Interviewer: The target is a bacterial nucleoid-associated protein, and the binder is a 69-residue minibinder.

Target: MAKLALLQKKIGNHKIEHEGDGVKAVVTGDGKLKELWIDGENYNKAVKVINEAITTAQKYAAEEMKGSMGELSKILGSLPKSS

Starting design: SDEDIEMLEKIKKVSLGGLKDAKELVKEILKEEGKLSEKLDKKIDKVFEELRKGMEELYEELFKELENS

In silico complex, binder last:
């Protein structure tokens, strides 16, 4: 019998990708972004930071990470500006 | 089983929510870099909509597997 745990592993390993008009994105079946390319530029480092931030916020209680929510907002605002 | 199907439905909902969150964060980064044109915004929407459809198809196949087990 297929167990839910096996399905979750299959979901996390299943890649879905699409490319159109110079934008390519790859996600896994659990909705995590894995790759992003825009006009040949590789955005995978930004993708990794985004995934880590989302995962951290989701896995830990927000109350234990109250200060981290504030810092996360600053990090997201600073990544694209570098200043 | 009915419990497995209900849990897979919850997993699907969370996963689709994660996809939407990822798209919105991608757009925010591009916007802050001054790279989010109207054309690129629509291209990103289109790509992520196709990813969403691919996820829907995956889950349809997984539901079929649960019913056959």
């Amino acid at each position: 019998m297929a167990k839910l745990a096996l399905l979750q592993k299959k979901i996390g390993n299943h890649k879905i990708e699409h490319e159109g008009d110079g934008v390519k994105a790859v996600v896994t079946g659990d909705g995590k972004l894995k790759e992003l390319w825009i006009d040949g530029e590789n955005y995978n480092k930004a993708v990794k930071v985004i995934n880590e931030a989302i995962t951290t916020a989701q896995k830990y209680a927000a109350e234990e990470m109250k200060g981290s929510m504030g810092e996360l907002s600053k990090i997201l605002g600073s990544l694209p500006k570098s200043s | 089983s009915d419990e497995d199907i209900e849990m897979l439905e919850k997993i699907k909902k969370v996963s689709l929510g994660g996809l939407k969150d990822a798209k919105e964060l991608v757009k925010e980064i591009l916007k802050e870099e001054g790279k989010l044109s109207e054309k690129l915004d629509k291209k990103i929407d289109k790509v992520f909509e196709e990813l969403r459809k691919g996820m829907e198809e995956l889950y349809e196949e997984l539901f079929k597997e649960l019913e056959n087990s």

How does the binder sit?

Designer: All structures and outcomes here are model predictions, and none comes from an experiment. The binder has two helices. On the first, Leu25, Val26, Ile29 and Leu30 cover the target's Leu36, Ile38, Tyr43, Ile50 and Ile54. The second crosses the target's strands with Val47, Leu51 and Met55, then reaches the helix carrying the target's Lys10 and Ile11. In the binder's loop, Lys35 forms a salt bridge with the target's Glu41.

Interviewer: Mutations are always in the binder. What happens with Ala22 to Thr, Leu40 to Met and Val47 to Leu?

Designer: The result is expected to be a stronger binder and becomes the parent sequence, the one later steps build on. Leu47 keeps valine's contacts with the target's His18 and Val23 and extends to Lys24 and Ala25. Thr22 rests against the target's Leu33, which alanine only grazed, while Met40 stays on the target's Ile38. Slightly longer side chains probably fill the interface better, though no single mutation can take the credit.

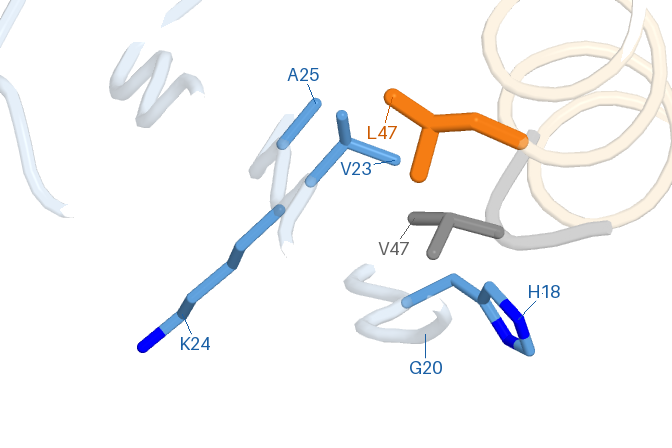
Val47 to Leu, with the old side chain gray, the new one orange, and target residues including His18, Val23, Lys24 and Ala25 blue. These views use one predicted model apiece and draw its polar contacts as dashes; the text counts only contacts that most of the models share.

Interviewer: And Ser15 to Arg, Asp21 to Val and Lys43 to Arg?

Designer: The calculation disfavors them. Arg15 adds a hydrogen bond to the backbone of the target's Ile75, Arg43 gains a salt bridge with its Asp39, and position 21 shifts from its Met69 to Ile54. The binder's Leu19 and Leu25 lose the target's Val27 and Met69, respectively, so the new polar links may come at the expense of hydrophobic fit.

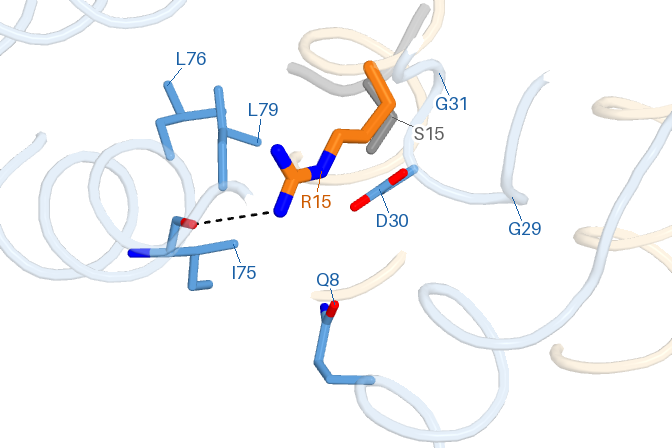
Ser15 to Arg near the target's Asp30, Ile75 and Leu76.

Interviewer: What about Leu19 to Val, Glu32 to Tyr and Leu66 to Gln?

Designer: Predicted binding is about the same, so the parent sequence stays. Val19 trades the target's Val27 for Gly31, Tyr32 gives up a contact with its Gly77, and Gln66 just brushes its Lys3. These positions seem to have some latitude.

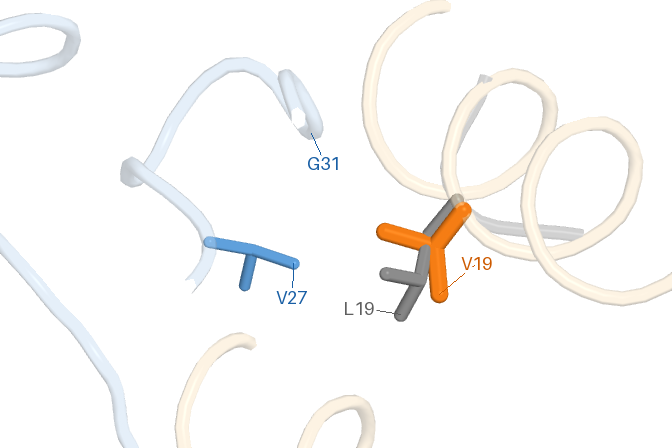
Leu19 to Val beside the target's Val27 and Gly31.

Interviewer: Next come Leu8 to Ile, Glu33 to Met and Tyr59 to Lys.

Designer: That design is far less likely to bind, by the model, which cannot place it reliably. In the parent sequence, Glu33 hydrogen-bonds to the target's Tyr43, while Tyr59 lies against its Ile11 and bonds to the backbone of Gly29. Leu8 makes little contact. Replacing the aromatic ring with a charged chain may be costly, but the cause is not isolated.

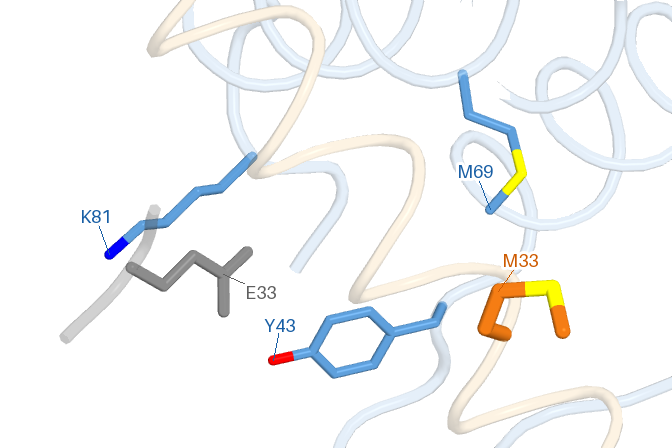
Glu33 to Met, laid onto the earlier design's pose, with the target's Tyr43, Met69 and Lys81.

Interviewer: How do Asp21 to Val, Glu32 to Thr and Leu47 to Tyr fare?

Designer: They are computed to be very unfavorable, with no dependable placement. Leu47 fits against the target's strands at His18 and Val23 through Ala25, where tyrosine may be too bulky. Valine and threonine, branched close to the backbone, could also weaken the binder's first helix.

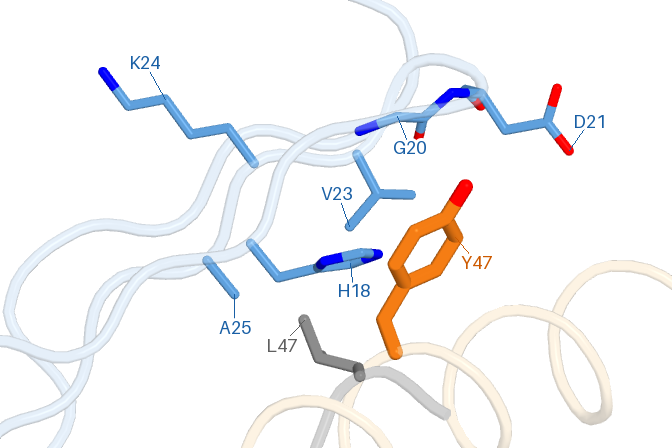
Leu47 to Tyr by the target's His18, Val23, Lys24 and Ala25.

Interviewer: Suppose the step is Leu25 to Met, Val26 to Glu and Glu32 to Asp.

Designer: Expect a much weaker binder; the model settles on no arrangement. Leu25 covers the target's Ile50 and Ile54, and Val26 meets its Leu36. Glutamate would put a charge against that oily surface, a plausible reason for the drop.

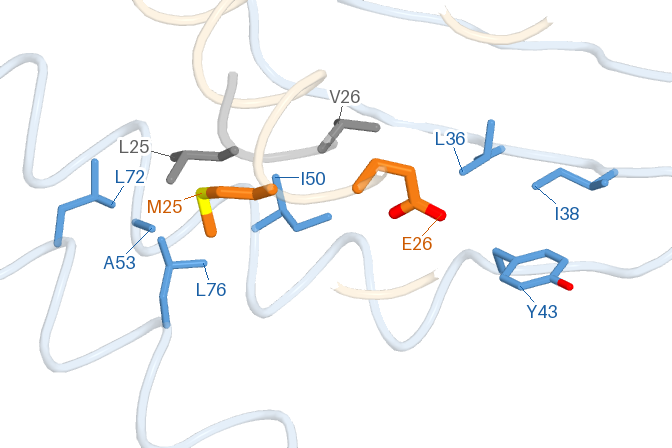
Leu25 to Met and Val26 to Glu, with the target's Leu36, Ile38 and Ile50.

Interviewer: What about Leu25 to Val, Lys43 to Glu and Tyr59 to Phe?

Designer: This set is disfavored by the calculation. The shorter Val25 keeps the target's Ile50 but loses Ile54 and Met69. Glu43 brings a negative charge close to the target's Asp21. Phe59 still meets the target's Ile11 but lacks the hydroxyl that bonded to Gly29. Each could contribute.

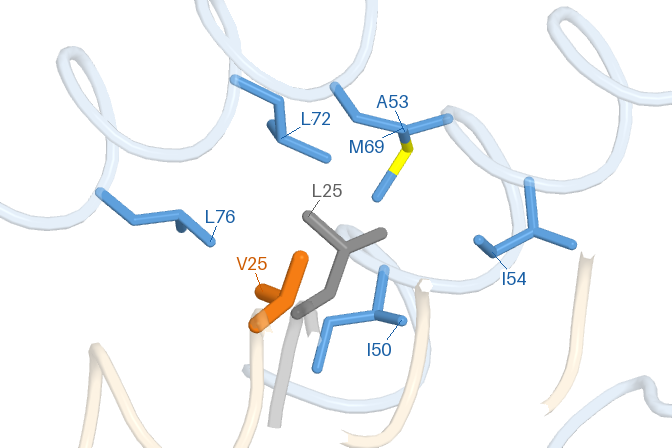
Leu25 to Val near the target's Ile50, Ile54 and Met69.

Interviewer: And Ser15 to Asn, Ile29 to Val and Leu66 to Trp?

Designer: The model makes this design less likely to bind. Asn15 stays on the target's Asp30, and Val29 keeps its Ala46 and Ile50 but loses Leu76. Trp66 gains the target's Lys3, Leu4 and Leu7, so extra contact at the helix end does not ensure a better prediction.

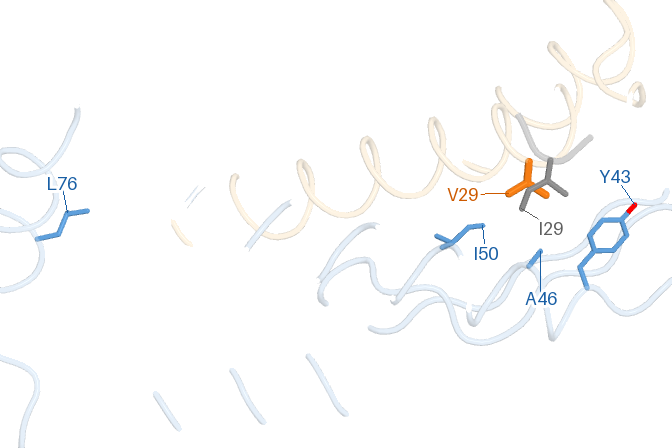
Ile29 to Val with the target's Ala46, Ile50 and Leu76.

Interviewer: Take Leu30 to Val, Leu51 to Gln and Gly54 to Tyr.

Designer: The calculation strongly disfavors them and leaves the complex uncertain. Leu30 normally reaches the target's Ile38 and Tyr43, and Leu51 spans its Ile16, Glu17, Ala25 and Val27. Shortening one and making the other polar probably undermines both patches. Tyrosine may also crowd the target's Ile16, which Gly54 only skims.

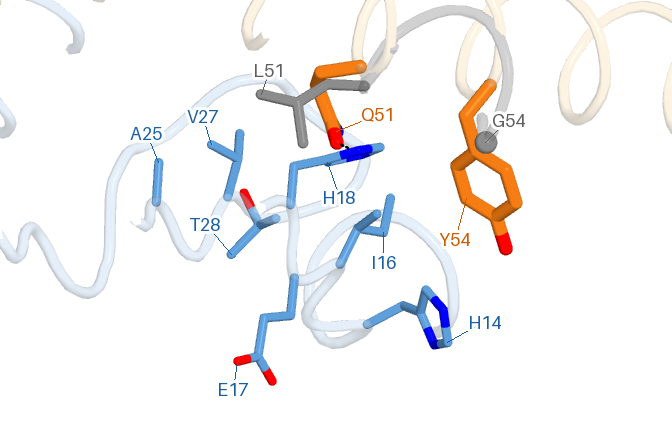
Leu51 to Gln and Gly54 to Tyr by the target's Ile16, Ala25 and Val27.

Interviewer: What follows from Met7 to Glu, Val14 to Ala and Gly18 to Gln?

Designer: They are computed to be favorable, and this becomes the parent sequence. Glycine hardly reached the target's Gly31 and Ile54; Gln18 lies against both and hydrogen-bonds to its Gln58. Glu7 keeps the contact with the target's Leu4, and position 14 has no lasting partner before or after. Gln18 is the most visible gain, though glutamine and alanine also suit a helix better than glycine and valine.

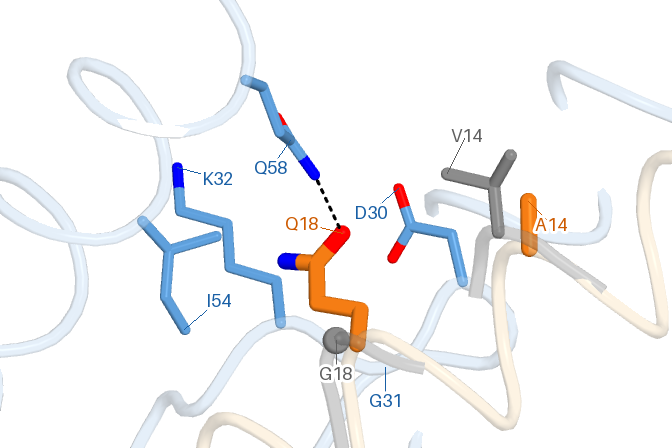
Gly18 to Gln and Val14 to Ala, with the target's Gly31, Ile54 and Gln58.

Interviewer: Now Glu33 to Arg, Glu50 to Leu and Leu62 to Pro?

Designer: The calculation is essentially indifferent, and the parent sequence stays. Arg33 touches the target's Tyr43 without the hydrogen bond, while Leu50 gains a backbone hydrogen bond to its His18. Pro62 trades the target's Lys10 for Leu7, and the binder's Glu65 loses its salt bridge to that lysine. Proline usually disrupts helices, but may be tolerated this near the end.

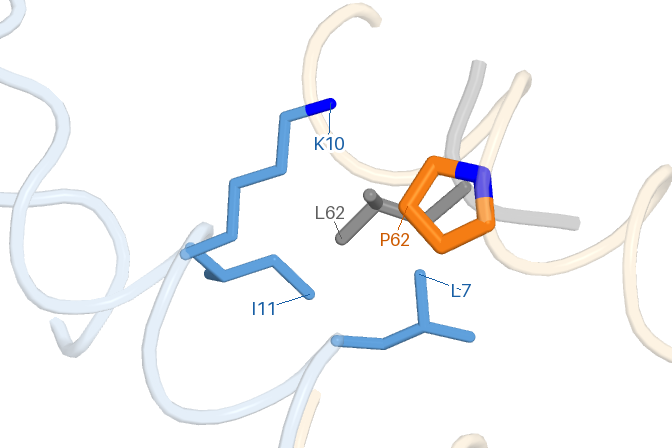
Leu62 to Pro beside the target's Leu7, Lys10 and Ile11.

Interviewer: How about Asp4 to Val, Met40 to Arg and Ile44 to Arg?

Designer: A much weaker binder is expected. Met40 covered the target's Val23 and Ile38, whereas Arg40 only grazes Ile38 and Asp39. Arg44 loses isoleucine's light touch on the same patch, and the binder's Lys35 loses its salt bridge. Val4 makes little contact. Charged side chains appear ill suited to this hydrophobic spot.

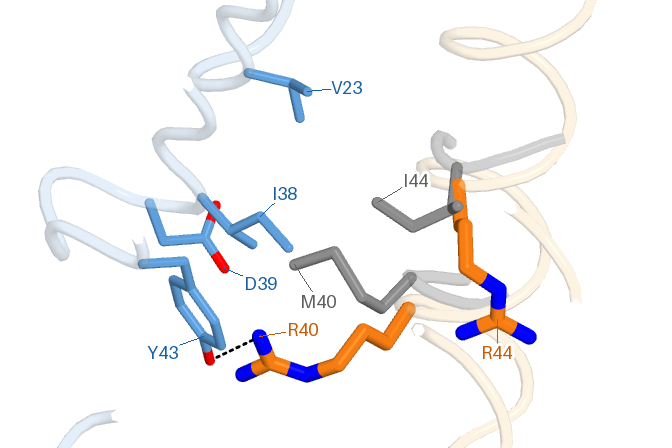
Met40 to Arg and Ile44 to Arg near the target's Val23, Ile38 and Asp39.

Interviewer: And Leu19 to Phe, Glu33 to Gln and Leu58 to Tyr?

Designer: By the model, binding is about as likely as before, so none is kept. Phe19 adds the target's Gly31 to Val27, and Tyr58 adds its Ile11 to His14 and Gly29. Gln33 loses the hydrogen bond to the target's Tyr43. That bond again looks dispensable, unless the other gains offset it.

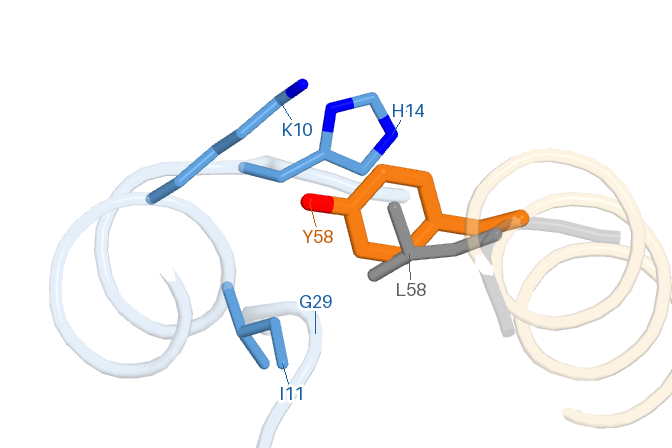
Leu58 to Tyr with the target's Ile11, His14 and Gly29.

Interviewer: What do Leu8 to Val, Ile11 to Leu and Ser15 to Lys do?

Designer: They are computed to be unfavorable. The binder's position 11 moves from the target's Gln8 to its Ile11, Val8 remains marginal, and Lys15 meets the target's Asp30 without forming a salt bridge. The binder's Gln18 also slips off the target's Gly31. These shifts do not clearly explain the result.

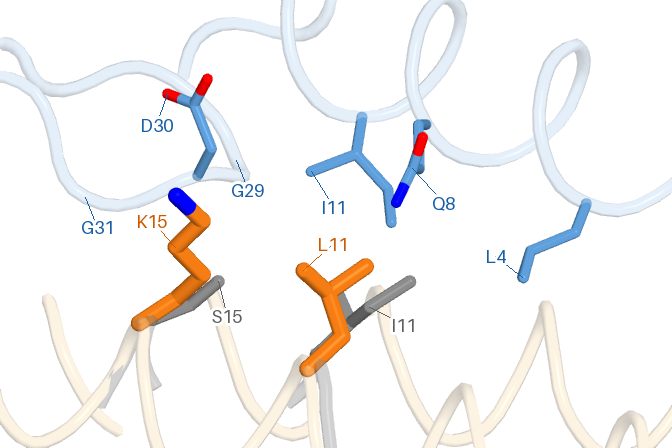
Ile11 to Leu and Ser15 to Lys near the target's Gln8, Ile11 and Asp30.

Interviewer: Consider Ile29 to Leu, Ile44 to Ala and Ser69 to Phe.

Designer: That variant is far less likely to bind, by the model. Leu29 leaves the target's Ile50 for Tyr43, Ala44 has no stable contact, and Phe69 stays on the target's Lys3. The binder's Leu30 and Glu33 lose their packing against Tyr43, and Met40 loses the target's Ile38. Both isoleucines may help hold their neighbors in position.

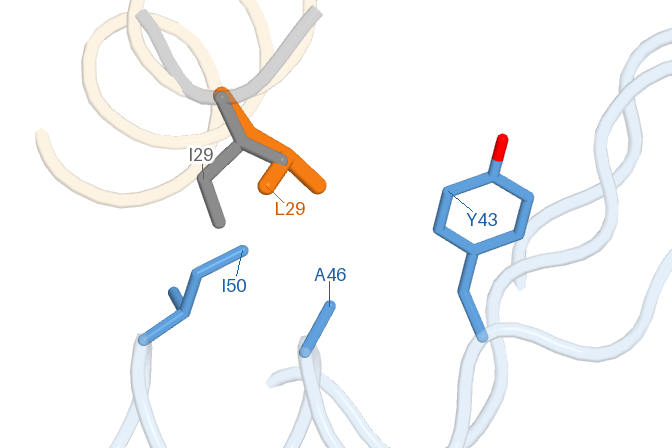
Ile29 to Leu with the target's Tyr43, Ala46 and Ile50.

Interviewer: What about Leu8 to Glu, Leu30 to Asn and Ile44 to Lys?

Designer: The calculation heavily disfavors them and gives no trustworthy complex. Asn30 would put a polar group against the target's Ile38 and Tyr43. Leu8 and Ile44 have little target contact, but may support the binder's own fold.

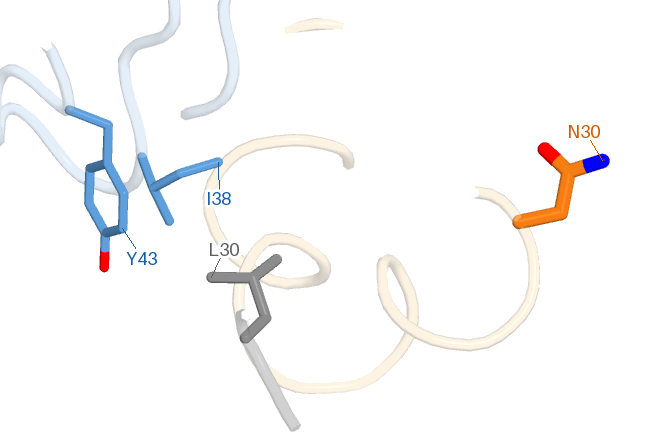
Leu30 to Asn, laid onto the earlier design's pose, with the target's Ile38 and Tyr43.

Interviewer: And Val26 to Arg, Leu51 to Lys and Leu58 to Ile?

Designer: This is expected to be a far weaker binder, with its position unresolved. Arg26 and Lys51 would bring charges to the target's Leu36 and to its Ile16 and Val27, probably at a high cost in lost hydration. The effect of Ile58, where leucine met the target's His14 and Gly29, cannot be separated out.

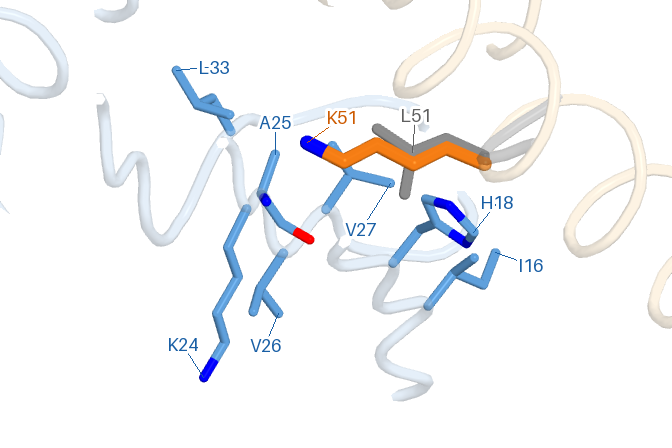
Leu51 to Lys, laid onto the earlier design's pose, with the target's Ile16, His18 and Val27.

Interviewer: Which design comes out best?

Designer: The one combining Ala22 to Thr, Leu40 to Met and Val47 to Leu with Met7 to Glu, Val14 to Ala and Gly18 to Gln. It is expected to be a much stronger binder than the start, with a confidently predicted interface.

Final design: SDEDIEELEKIKKASLGQLKDTKELVKEILKEEGKLSEKMDKKIDKLFEELRKGMEELYEELFKELENS

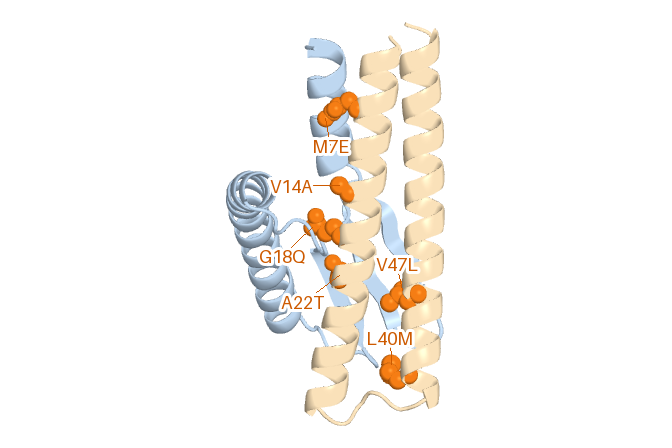
The final complex, with the target pale blue, the binder pale orange, and side chains that differ from the start as orange spheres.

Interviewer: What does this target want from a binder?

Designer: The predictions favor well-fitted hydrophobic side chains on both helices, although mutations came in groups and individual roles are inferred. The binder's Leu25 and Ile29 cover the target's Ile50, while Val26, Leu30 and Met40 cover the patch around its Leu36, Ile38 and Tyr43. The binder's Leu47 and Leu51 lie across the target's strands, with Ile44 apparently in support.

Around these, the favored design has Thr22 against the target's Leu33, Gln18 bonded to its Gln58, Tyr59 to its Gly29 backbone, and Lys43 to its Asp21 backbone. Binder positions 19 and 33 accept some variety.

The predictions argue against charged or polar groups at binder positions 26, 30, 40, 44 and 51, against reshaping Leu25 or Ile29, and against tyrosine at 47 or a negative charge at 43. Every step that enlarges Ser15 or replaces Leu8 is also disfavored, so both are best left alone.